# Mutating an antibody against 3197_t:CDS:1

The target, 3197_t:CDS:1 from Glomeromycetes: MSYYNVLAQRIVSTSTYDDITLSIVQNYLGYYYIKVFEVKLMRVTIIDPFTVPNVNEVINFQNGSTVSPNCFILFRREVQTRISDKGLRIGRTTLSKLSSAIWKDLRDNEPNLVNSFKTVANNAKRIFCGRGLRFRHVRGSRIR

The starting antibody Fv, with each chain numbered sequentially: VH: QVQLQQSGAELVKPGASVKLSCKASGYTFTSFEMNWVRQRPEQGLEWIGWINPGNGNTQYNEKFKGKATLTTDTSSSTAYMQLSRLTSEDSAVYFCARFDEYFTFAYWGQGTLVTVSA VL: DIVMTQSPATLSVTPGDRVSLSCRASQSVSSFLHWYQQKSHESPRLLIKYASYLESGIPSRFSGSGSGSDFTLSINSVEPEDVGVYYCQNTRQIPYTFGAGTKLELK

Folding the sequences together gives this model.
Amino acid sequence: MSYYNVLAQRIVSTSTYDDITLSIVQNYLGYYYIKVFEVKLMRVTIIDPFTVPNVNEVINFQNGSTVSPNCFILFRREVQTRISDKGLRIGRTTLSKLSSAIWKDLRDNEPNLVNSFKTVANNAKRIFCGRGLRFRHVRGSRIR
Amino acid sequence: QVQLQQSGAELVKPGASVKLSCKASGYTFTSFEMNWVRQRPEQGLEWIGWINPGNGNTQYNEKFKGKATLTTDTSSSTAYMQLSRLTSEDSAVYFCARFDEYFTFAYWGQGTLVTVSA
Amino acid sequence: DIVMTQSPATLSVTPGDRVSLSCRASQSVSSFLHWYQQKSHESPRLLIKYASYLESGIPSRFSGSGSGSDFTLSINSVEPEDVGVYYCQNTRQIPYTFGAGTKLELK
């Protein structure tokens, strides 16, 4: 992907908290990127495209938990992971506030992206509950 | 080069509506929010609101809710502002101003004079 | 709404003077404060962003300082072309309020 294609993008959502502006942007190929503006550094960082996690990634992360994450928690975790992997040091409370504001906007304006997270969250929940229901002999019969 | 070309002066009667335009060129129209600013005679600058042309989202100064309506036409790279129920208090120059990548008003149109007169 | 209070309202100076224009916010805007110049019959021009960052193409005689609620625009040696009105602007939160402006004029 050329650098020019990353710059030719649609703004999807933007939120500011604690001198950090977080934006979700989409290029013409449909990939979603995270853009971070750090006011104190006057630095704009474009983070590699984020993706909806697959069901196995959700299940493996939740090992030992009694609660499957909802779709917003999956989104927030993906944002946090991408920012951390890029080496940016942004506080957890700031990221949580930014992620919450952006998610609210995405629910109104990007239903396909939101539904992708909902689908993975629902599928992970069914598998998580199926592990519990397998003590009651519920098979994974839908997998064939 | 970024250019914002605004529509020409308007002379309108009280109670009417007017729709102002701001045609953008020199950049990808959907990549930056468009702001609108009012400047009344002998008065300073007042932020009206912005529109995200990528998805149509708007934010308004509460003072202008019900007065101003922001829209865009991405096929023509044009932002619009409709002003409703005009009174003499609405006589002003109206600017469009684009955010830069740092969310400051780096690019301004030339302004459109609106005169509301009986 | 965050109220931006500029002083003085008018400043009469001689070319070569060092001048300072004040902008005070009614509550903290952190560094989300920008300065614009507007000459007669022109659109505003961005001078300083985020309190202290000079916009590209703006002469180095312009500088900005401050954070929180008290900010200063300085011109270290005024030139005749600097005549105009100077506005500060909050972008910490909506509405993005401007000050009433300081008119800079020559004696």

Every structure and outcome here is a model's prediction rather than an experimental measurement.

## Heavy S31→D / heavy F32→Y / light T91→Y

Heavy S31 hydrogen-bonds to the backbone of target Q9, heavy F32 grazes target I11, and light T91 has no consistent contact. Is binding weaker or stronger with these mutations?

Much weaker, the model predicts. It cannot place this candidate reliably, so there are no new contacts to explain why.

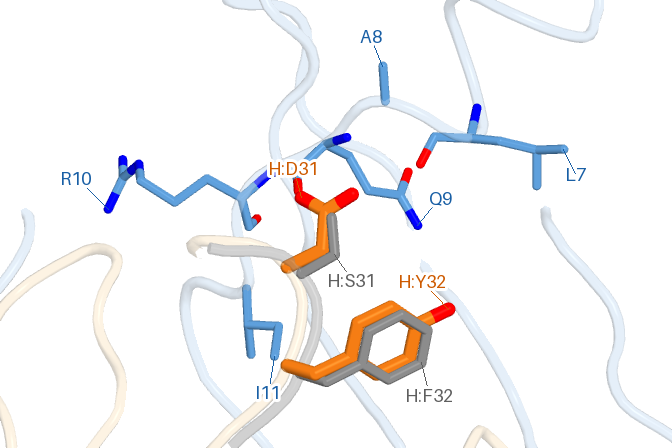
Heavy S31→D / heavy F32→Y overlaid on the earlier pose near target Q9 and I11, with old side chains gray, new ones orange and target residues blue. In every panel, a dashed line is a polar contact in that particular model; a bond that most other predictions lack is treated as absent in the text.

## Heavy F32→I / heavy Y102→R / light S31→H

Heavy Y102 rests against target F37, M42 and V44, while heavy F32 and light S31 brush target I11 and V39, respectively. Is complex formation favoured or disfavoured?

Disfavoured in the prediction, with no dependable binding pose. Charged arginine may suit that hydrophobic patch poorly, though its effect is not isolated.

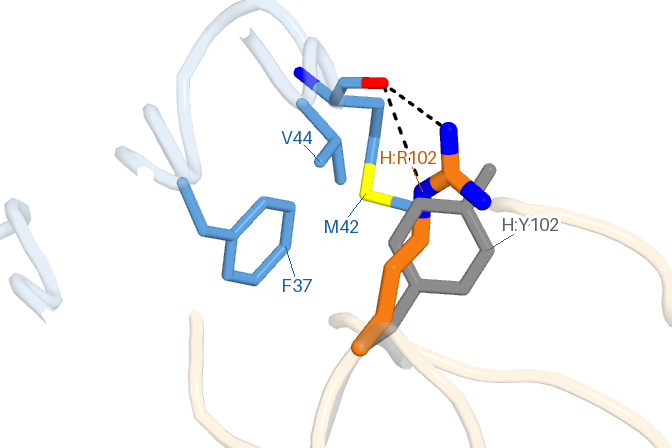
Heavy Y102→R with target F37, M42 and V44.

## Light Y50→F

Light Y50 lies against target F37, V39 and M42. Does removing its hydroxyl weaken binding?

Yes, predicted binding falls sharply and the pose becomes uncertain. Phenylalanine keeps the aromatic ring, so the original packing does not explain the loss.

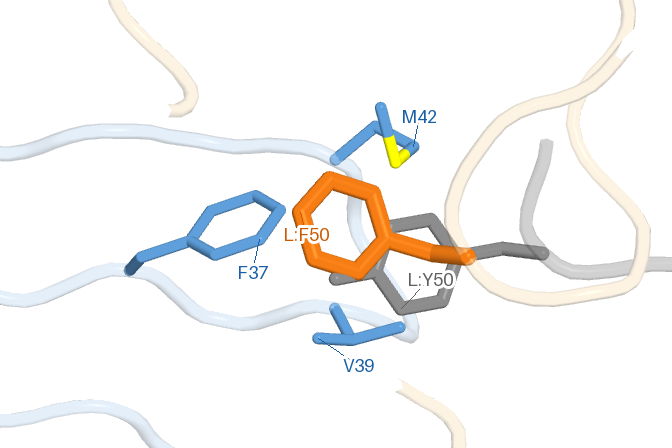
Light Y50→F with target F37, V39 and M42.

## Heavy N55→W

Heavy N55, in CDR-H2, hydrogen-bonds to the backbone of target V12. Does tryptophan improve recognition?

No, modelled recognition is far worse, and no convincing pose emerges. The bulky ring probably cannot reproduce the small amide's close approach to the backbone.

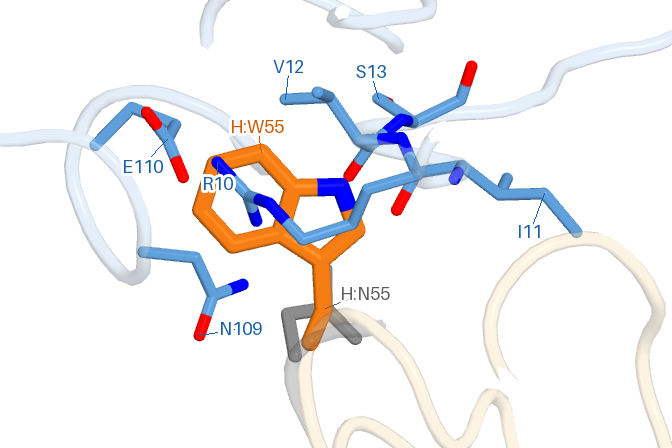
Heavy N55→W overlaid on the earlier pose near target V12 and N109.

## Light F32→Y

Light F32, in CDR-L1, sits against target T16, D19 and V39. Is binding weaker or stronger with tyrosine?

Stronger, by prediction, and this candidate becomes the working design. The ring still meets target D19 and V39, and the added hydroxyl hydrogen-bonds to D19. That bond apparently outweighs losing both the packing against target T16 and heavy N57's hydrogen bond to target D105.

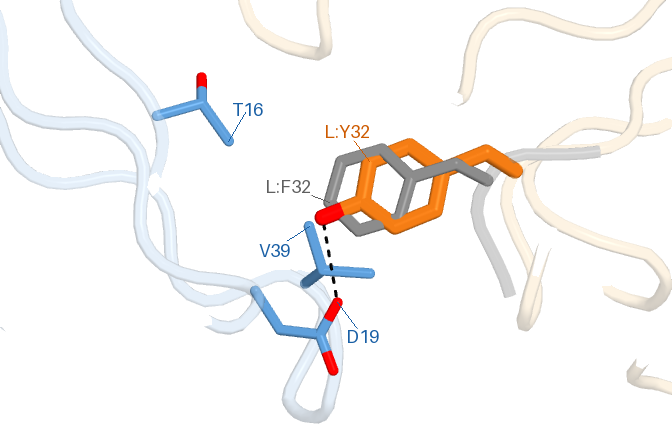
Light F32→Y with target T16, D19 and V39.

## Light S30→R

In the working design, light S30 only skims target D19. Does arginine favour or disfavour complex formation?

Neither: the prediction is about the same, so serine stays. Arginine forms a salt bridge with target D19, but heavy N52 loses its packing against target I11, and the two may cancel.

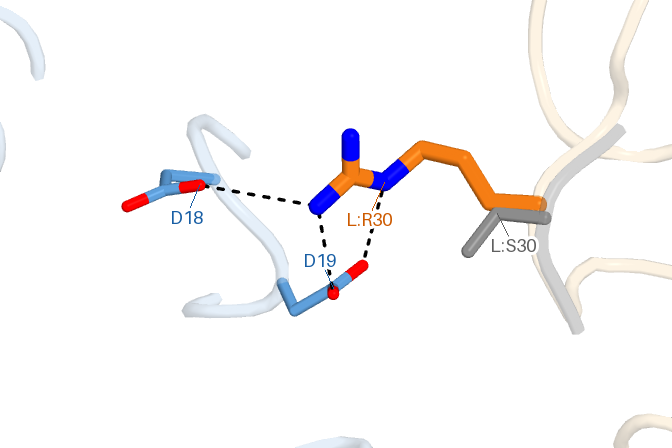
Light S30→R with target D18 and D19.

## Heavy F32→I / heavy N55→Y / heavy Y102→W

Heavy F32 grazes target I11, heavy N55 meets target N109 and bonds to the V12 backbone, and heavy Y102 covers target F37, M42 and V44. Do these mutations weaken binding?

Yes, greatly, according to the model, which finds no reliable pose. Replacing heavy N55 with a ring is again a suspect, though any of the three could contribute.

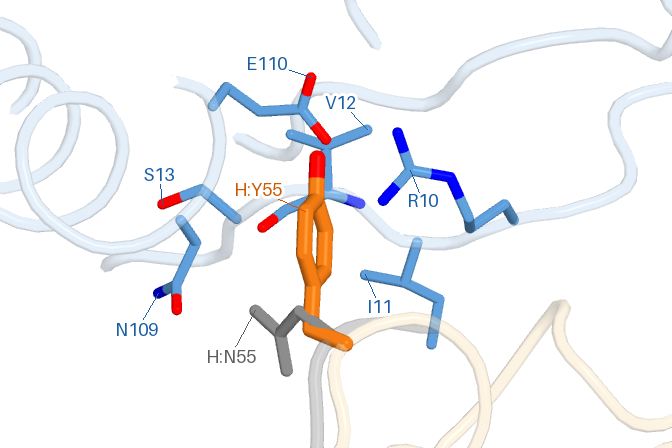
Heavy N55→Y overlaid on the earlier pose near target V12 and N109.

## Heavy T28→L / heavy S31→D / heavy E33→D

These CDR-H1 residues make only glancing contacts: T28 with target A8 and Q9, S31 with those and I11, and E33 with target I11 and T14. Does recognition improve?

No, predicted recognition worsens greatly, and the antibody's placement is unresolved. Such faint contacts offer little explanation.

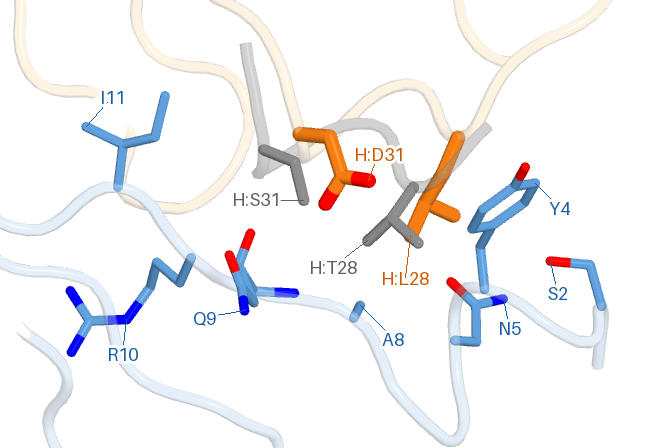
Heavy S31→D / heavy T28→L with target A8, Q9 and I11.

## Heavy F103→L / light Y32→S / light Y53→W

Heavy F103 nestles against target T14, T21 and F37, light Y32 engages target D19 and V39, and light Y53 leans on target M42. Is this candidate weaker or stronger?

Far weaker in the model, with no trustworthy pose. Trading two rings for smaller side chains plausibly costs packing, but the blame cannot be apportioned.

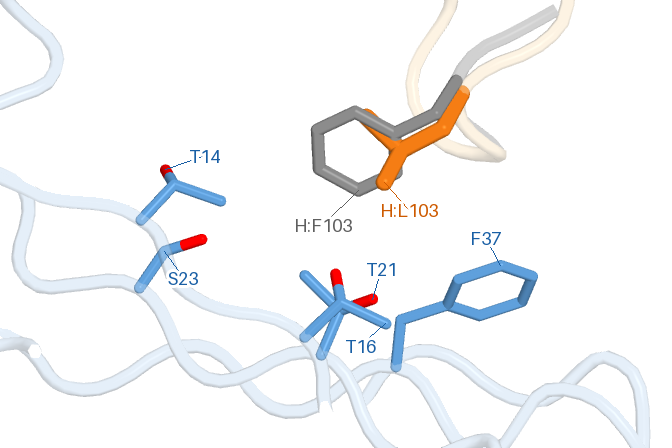
Heavy F103→L with target T14, T21 and F37.

## Heavy F103→E

Here only heavy F103 changes, the CDR-H3 ring against target T14, T21 and F37. Is complex formation favoured or disfavoured by glutamate?

Disfavoured, the model suggests. Glutamate only grazes target T14 and T21 and loses F37. A flexible, charged side chain is probably a poor substitute for a broad nonpolar face.

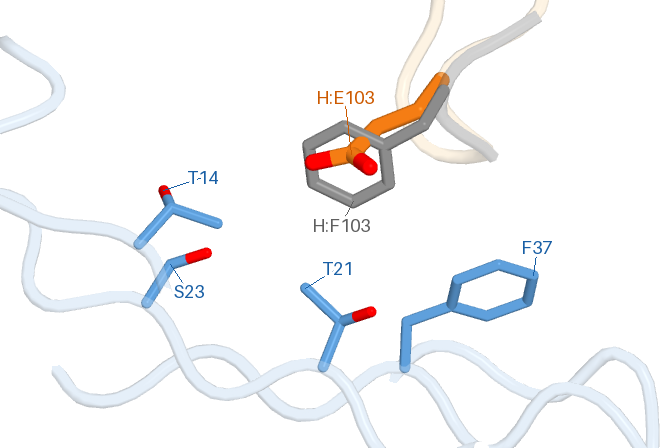
Heavy F103→E with target T14, T21 and F37.

## Heavy S31→L / heavy Y102→H / light S30→R

Heavy S31 brushes target A8, Q9 and I11, heavy Y102 covers target F37, M42 and V44, and light S30 skims target D19. Does this combination weaken binding?

No, it strengthens predicted binding, and all three mutations join light Y32 in the working design. Heavy L31 packs against target Q9 and R10, heavy H102 keeps target F37 and M42, and light R30 forms salt bridges with target D18 and D19. Light Y32 also gains packing against target T16.

In exchange, heavy G54 loses its backbone hydrogen bond to target R10, and heavy N52 and N55 stop packing against target I11 and N109. Added packing and charge pairing may explain the gain, but no single mutation can claim it, and light S30→R alone made little difference.

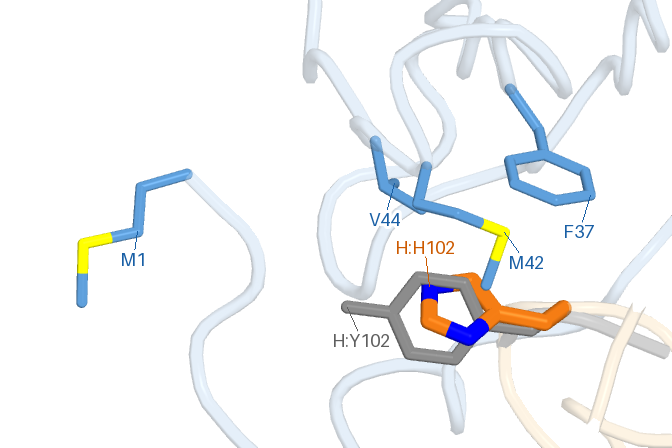
Heavy Y102→H with target F37, M42 and V44.

## Heavy L31→D / light Y32→I / light Y53→M

Heavy L31 meets target Q9 and R10, light Y32 engages target T16, D19 and V39, and light Y53 touches target M42. Do the replacements improve recognition?

No, computed recognition is far worse, without a settled pose. Isoleucine's side chain cannot hydrogen-bond to target D19, which may contribute. Aspartate at heavy 31 again accompanies a steep drop, though always alongside other mutations.

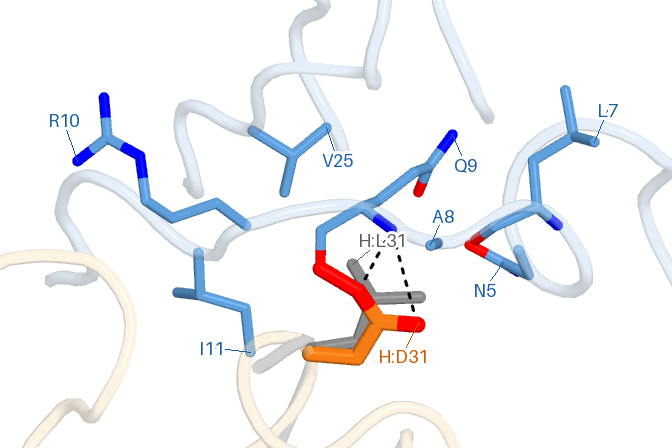
Heavy L31→D with target Q9 and R10.

## Heavy L31→S / light R30→S / light Y32→F

Heavy L31 lies against target Q9 and R10, light R30 pairs with target D18 and D19, and light Y32 also bonds to D19. Is binding weaker or stronger when all three revert?

Much weaker, by prediction. Heavy S31 hydrogen-bonds to the target Q9 backbone, light S30 bonds to target D19, and light F32 packs without a hydrogen bond. Some CDR-H2 packing returns too. Heavy H102, the only mutation left, appears unable to sustain the gains alone.

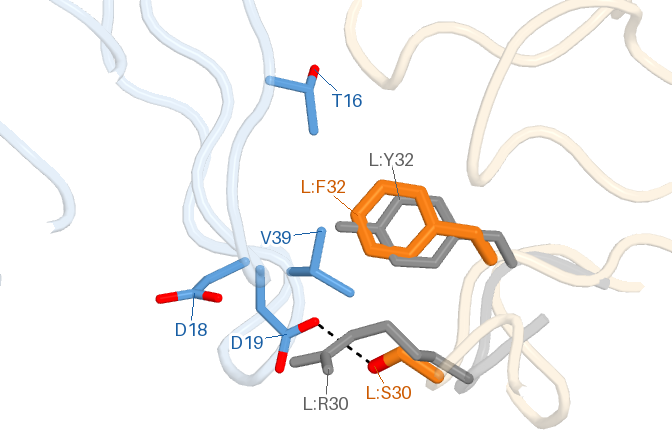
Light Y32→F / light R30→S with target T16, D18, D19 and V39.

## Heavy E33→I / heavy N52→W / heavy E101→D

Heavy N52 hydrogen-bonds to the target I11 backbone. Heavy E33 grazes target I11 and T14, and heavy E101 brushes target K35, F37 and V44. Is complex formation favoured or disfavoured?

Strongly disfavoured in the model. Heavy W52 packs against target V12 and S13, heavy D101 forms a salt bridge with target K35, and heavy I33 makes no lasting contact. The bonds from heavy N52 and N55 to the target backbone disappear, which may outweigh the additions.

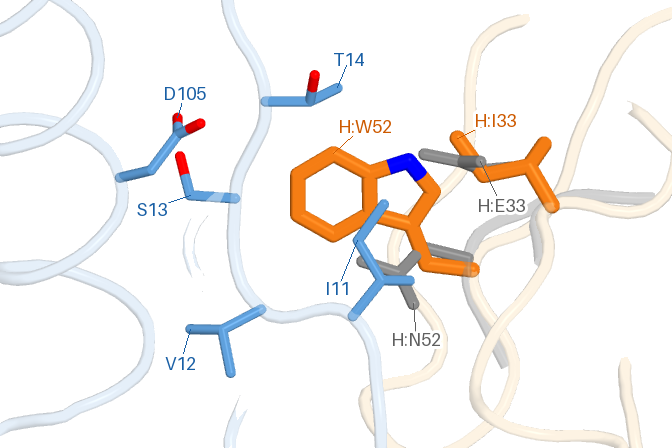
Heavy N52→W / heavy E33→I with target I11, V12, S13 and T14.

## Heavy G54→Y / light Y32→H / light Y53→T

Heavy G54 skims target R10 and I11, light Y32 engages target T16, D19 and V39, and light Y53 rests on target M42. Do these mutations weaken binding?

Yes, predicted binding drops steeply. Heavy Y54 packs against target R10, light H32 hydrogen-bonds to target D19 and the D18 backbone, and light T53 retains target M42. However, light 32 loses its packing, heavy L31 trades target Q9 for A8, and heavy N55 loses its bond to target V12. These losses probably dominate.

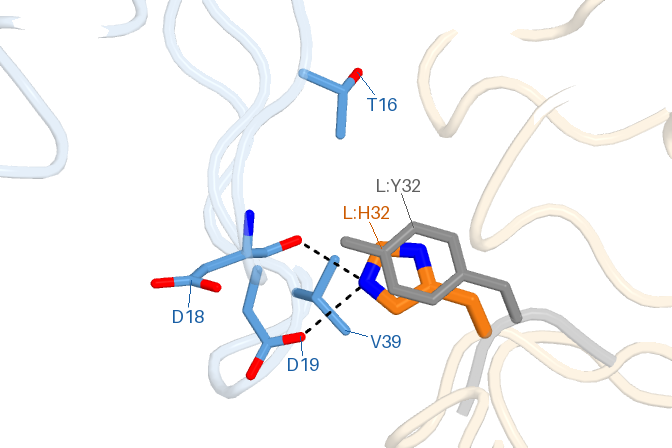
Light Y32→H with target T16, D18, D19 and V39.

## What the predictions favour

The best design carries heavy S31→L / heavy Y102→H / light S30→R / light F32→Y: VH: QVQLQQSGAELVKPGASVKLSCKASGYTFTLFEMNWVRQRPEQGLEWIGWINPGNGNTQYNEKFKGKATLTTDTSSSTAYMQLSRLTSEDSAVYFCARFDEHFTFAYWGQGTLVTVSA VL: DIVMTQSPATLSVTPGDRVSLSCRASQSVRSYLHWYQQKSHESPRLLIKYASYLESGIPSRFSGSGSGSDFTLSINSVEPEDVGVYYCQNTRQIPYTFGAGTKLELK

It is predicted to bind far better than the start, with moderate confidence in the modelled interface.

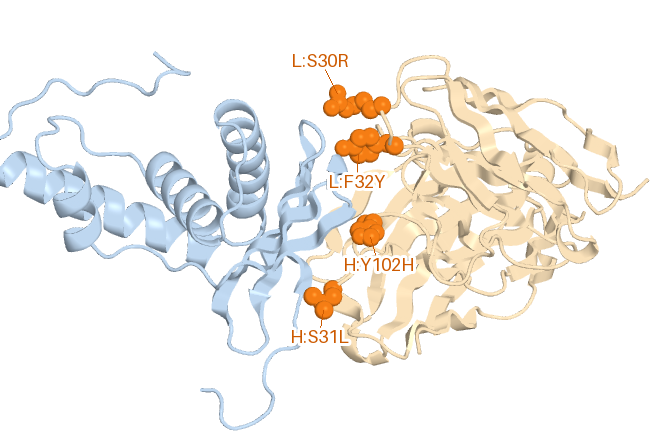
The final complex, with the target pale blue, the antibody pale orange and mutated side chains as orange spheres.

At target D18 and D19, the predictions favour tyrosine at light 32, which both packs and hydrogen-bonds and is the only mutation shown to help alone. Arginine at light 30 complements the negative charge, but its benefit appears only as part of a set with heavy L31 and H102.

Along target Q9 to V12, they favour leucine packing at heavy 31 and hydrogen bonds to the target backbone from small polar residues: heavy T30, N52 and N55. Around target F37, V39 and M42, they favour rings: heavy H102 and F103, light Y53, and light Y50 with its hydroxyl intact.

The clearest things to avoid are tryptophan at heavy 55, glutamate at heavy 103 and phenylalanine at light 50. Aspartate at heavy 31 and other bulky CDR-H2 replacements also look unfavourable, though that evidence comes only from combined mutations.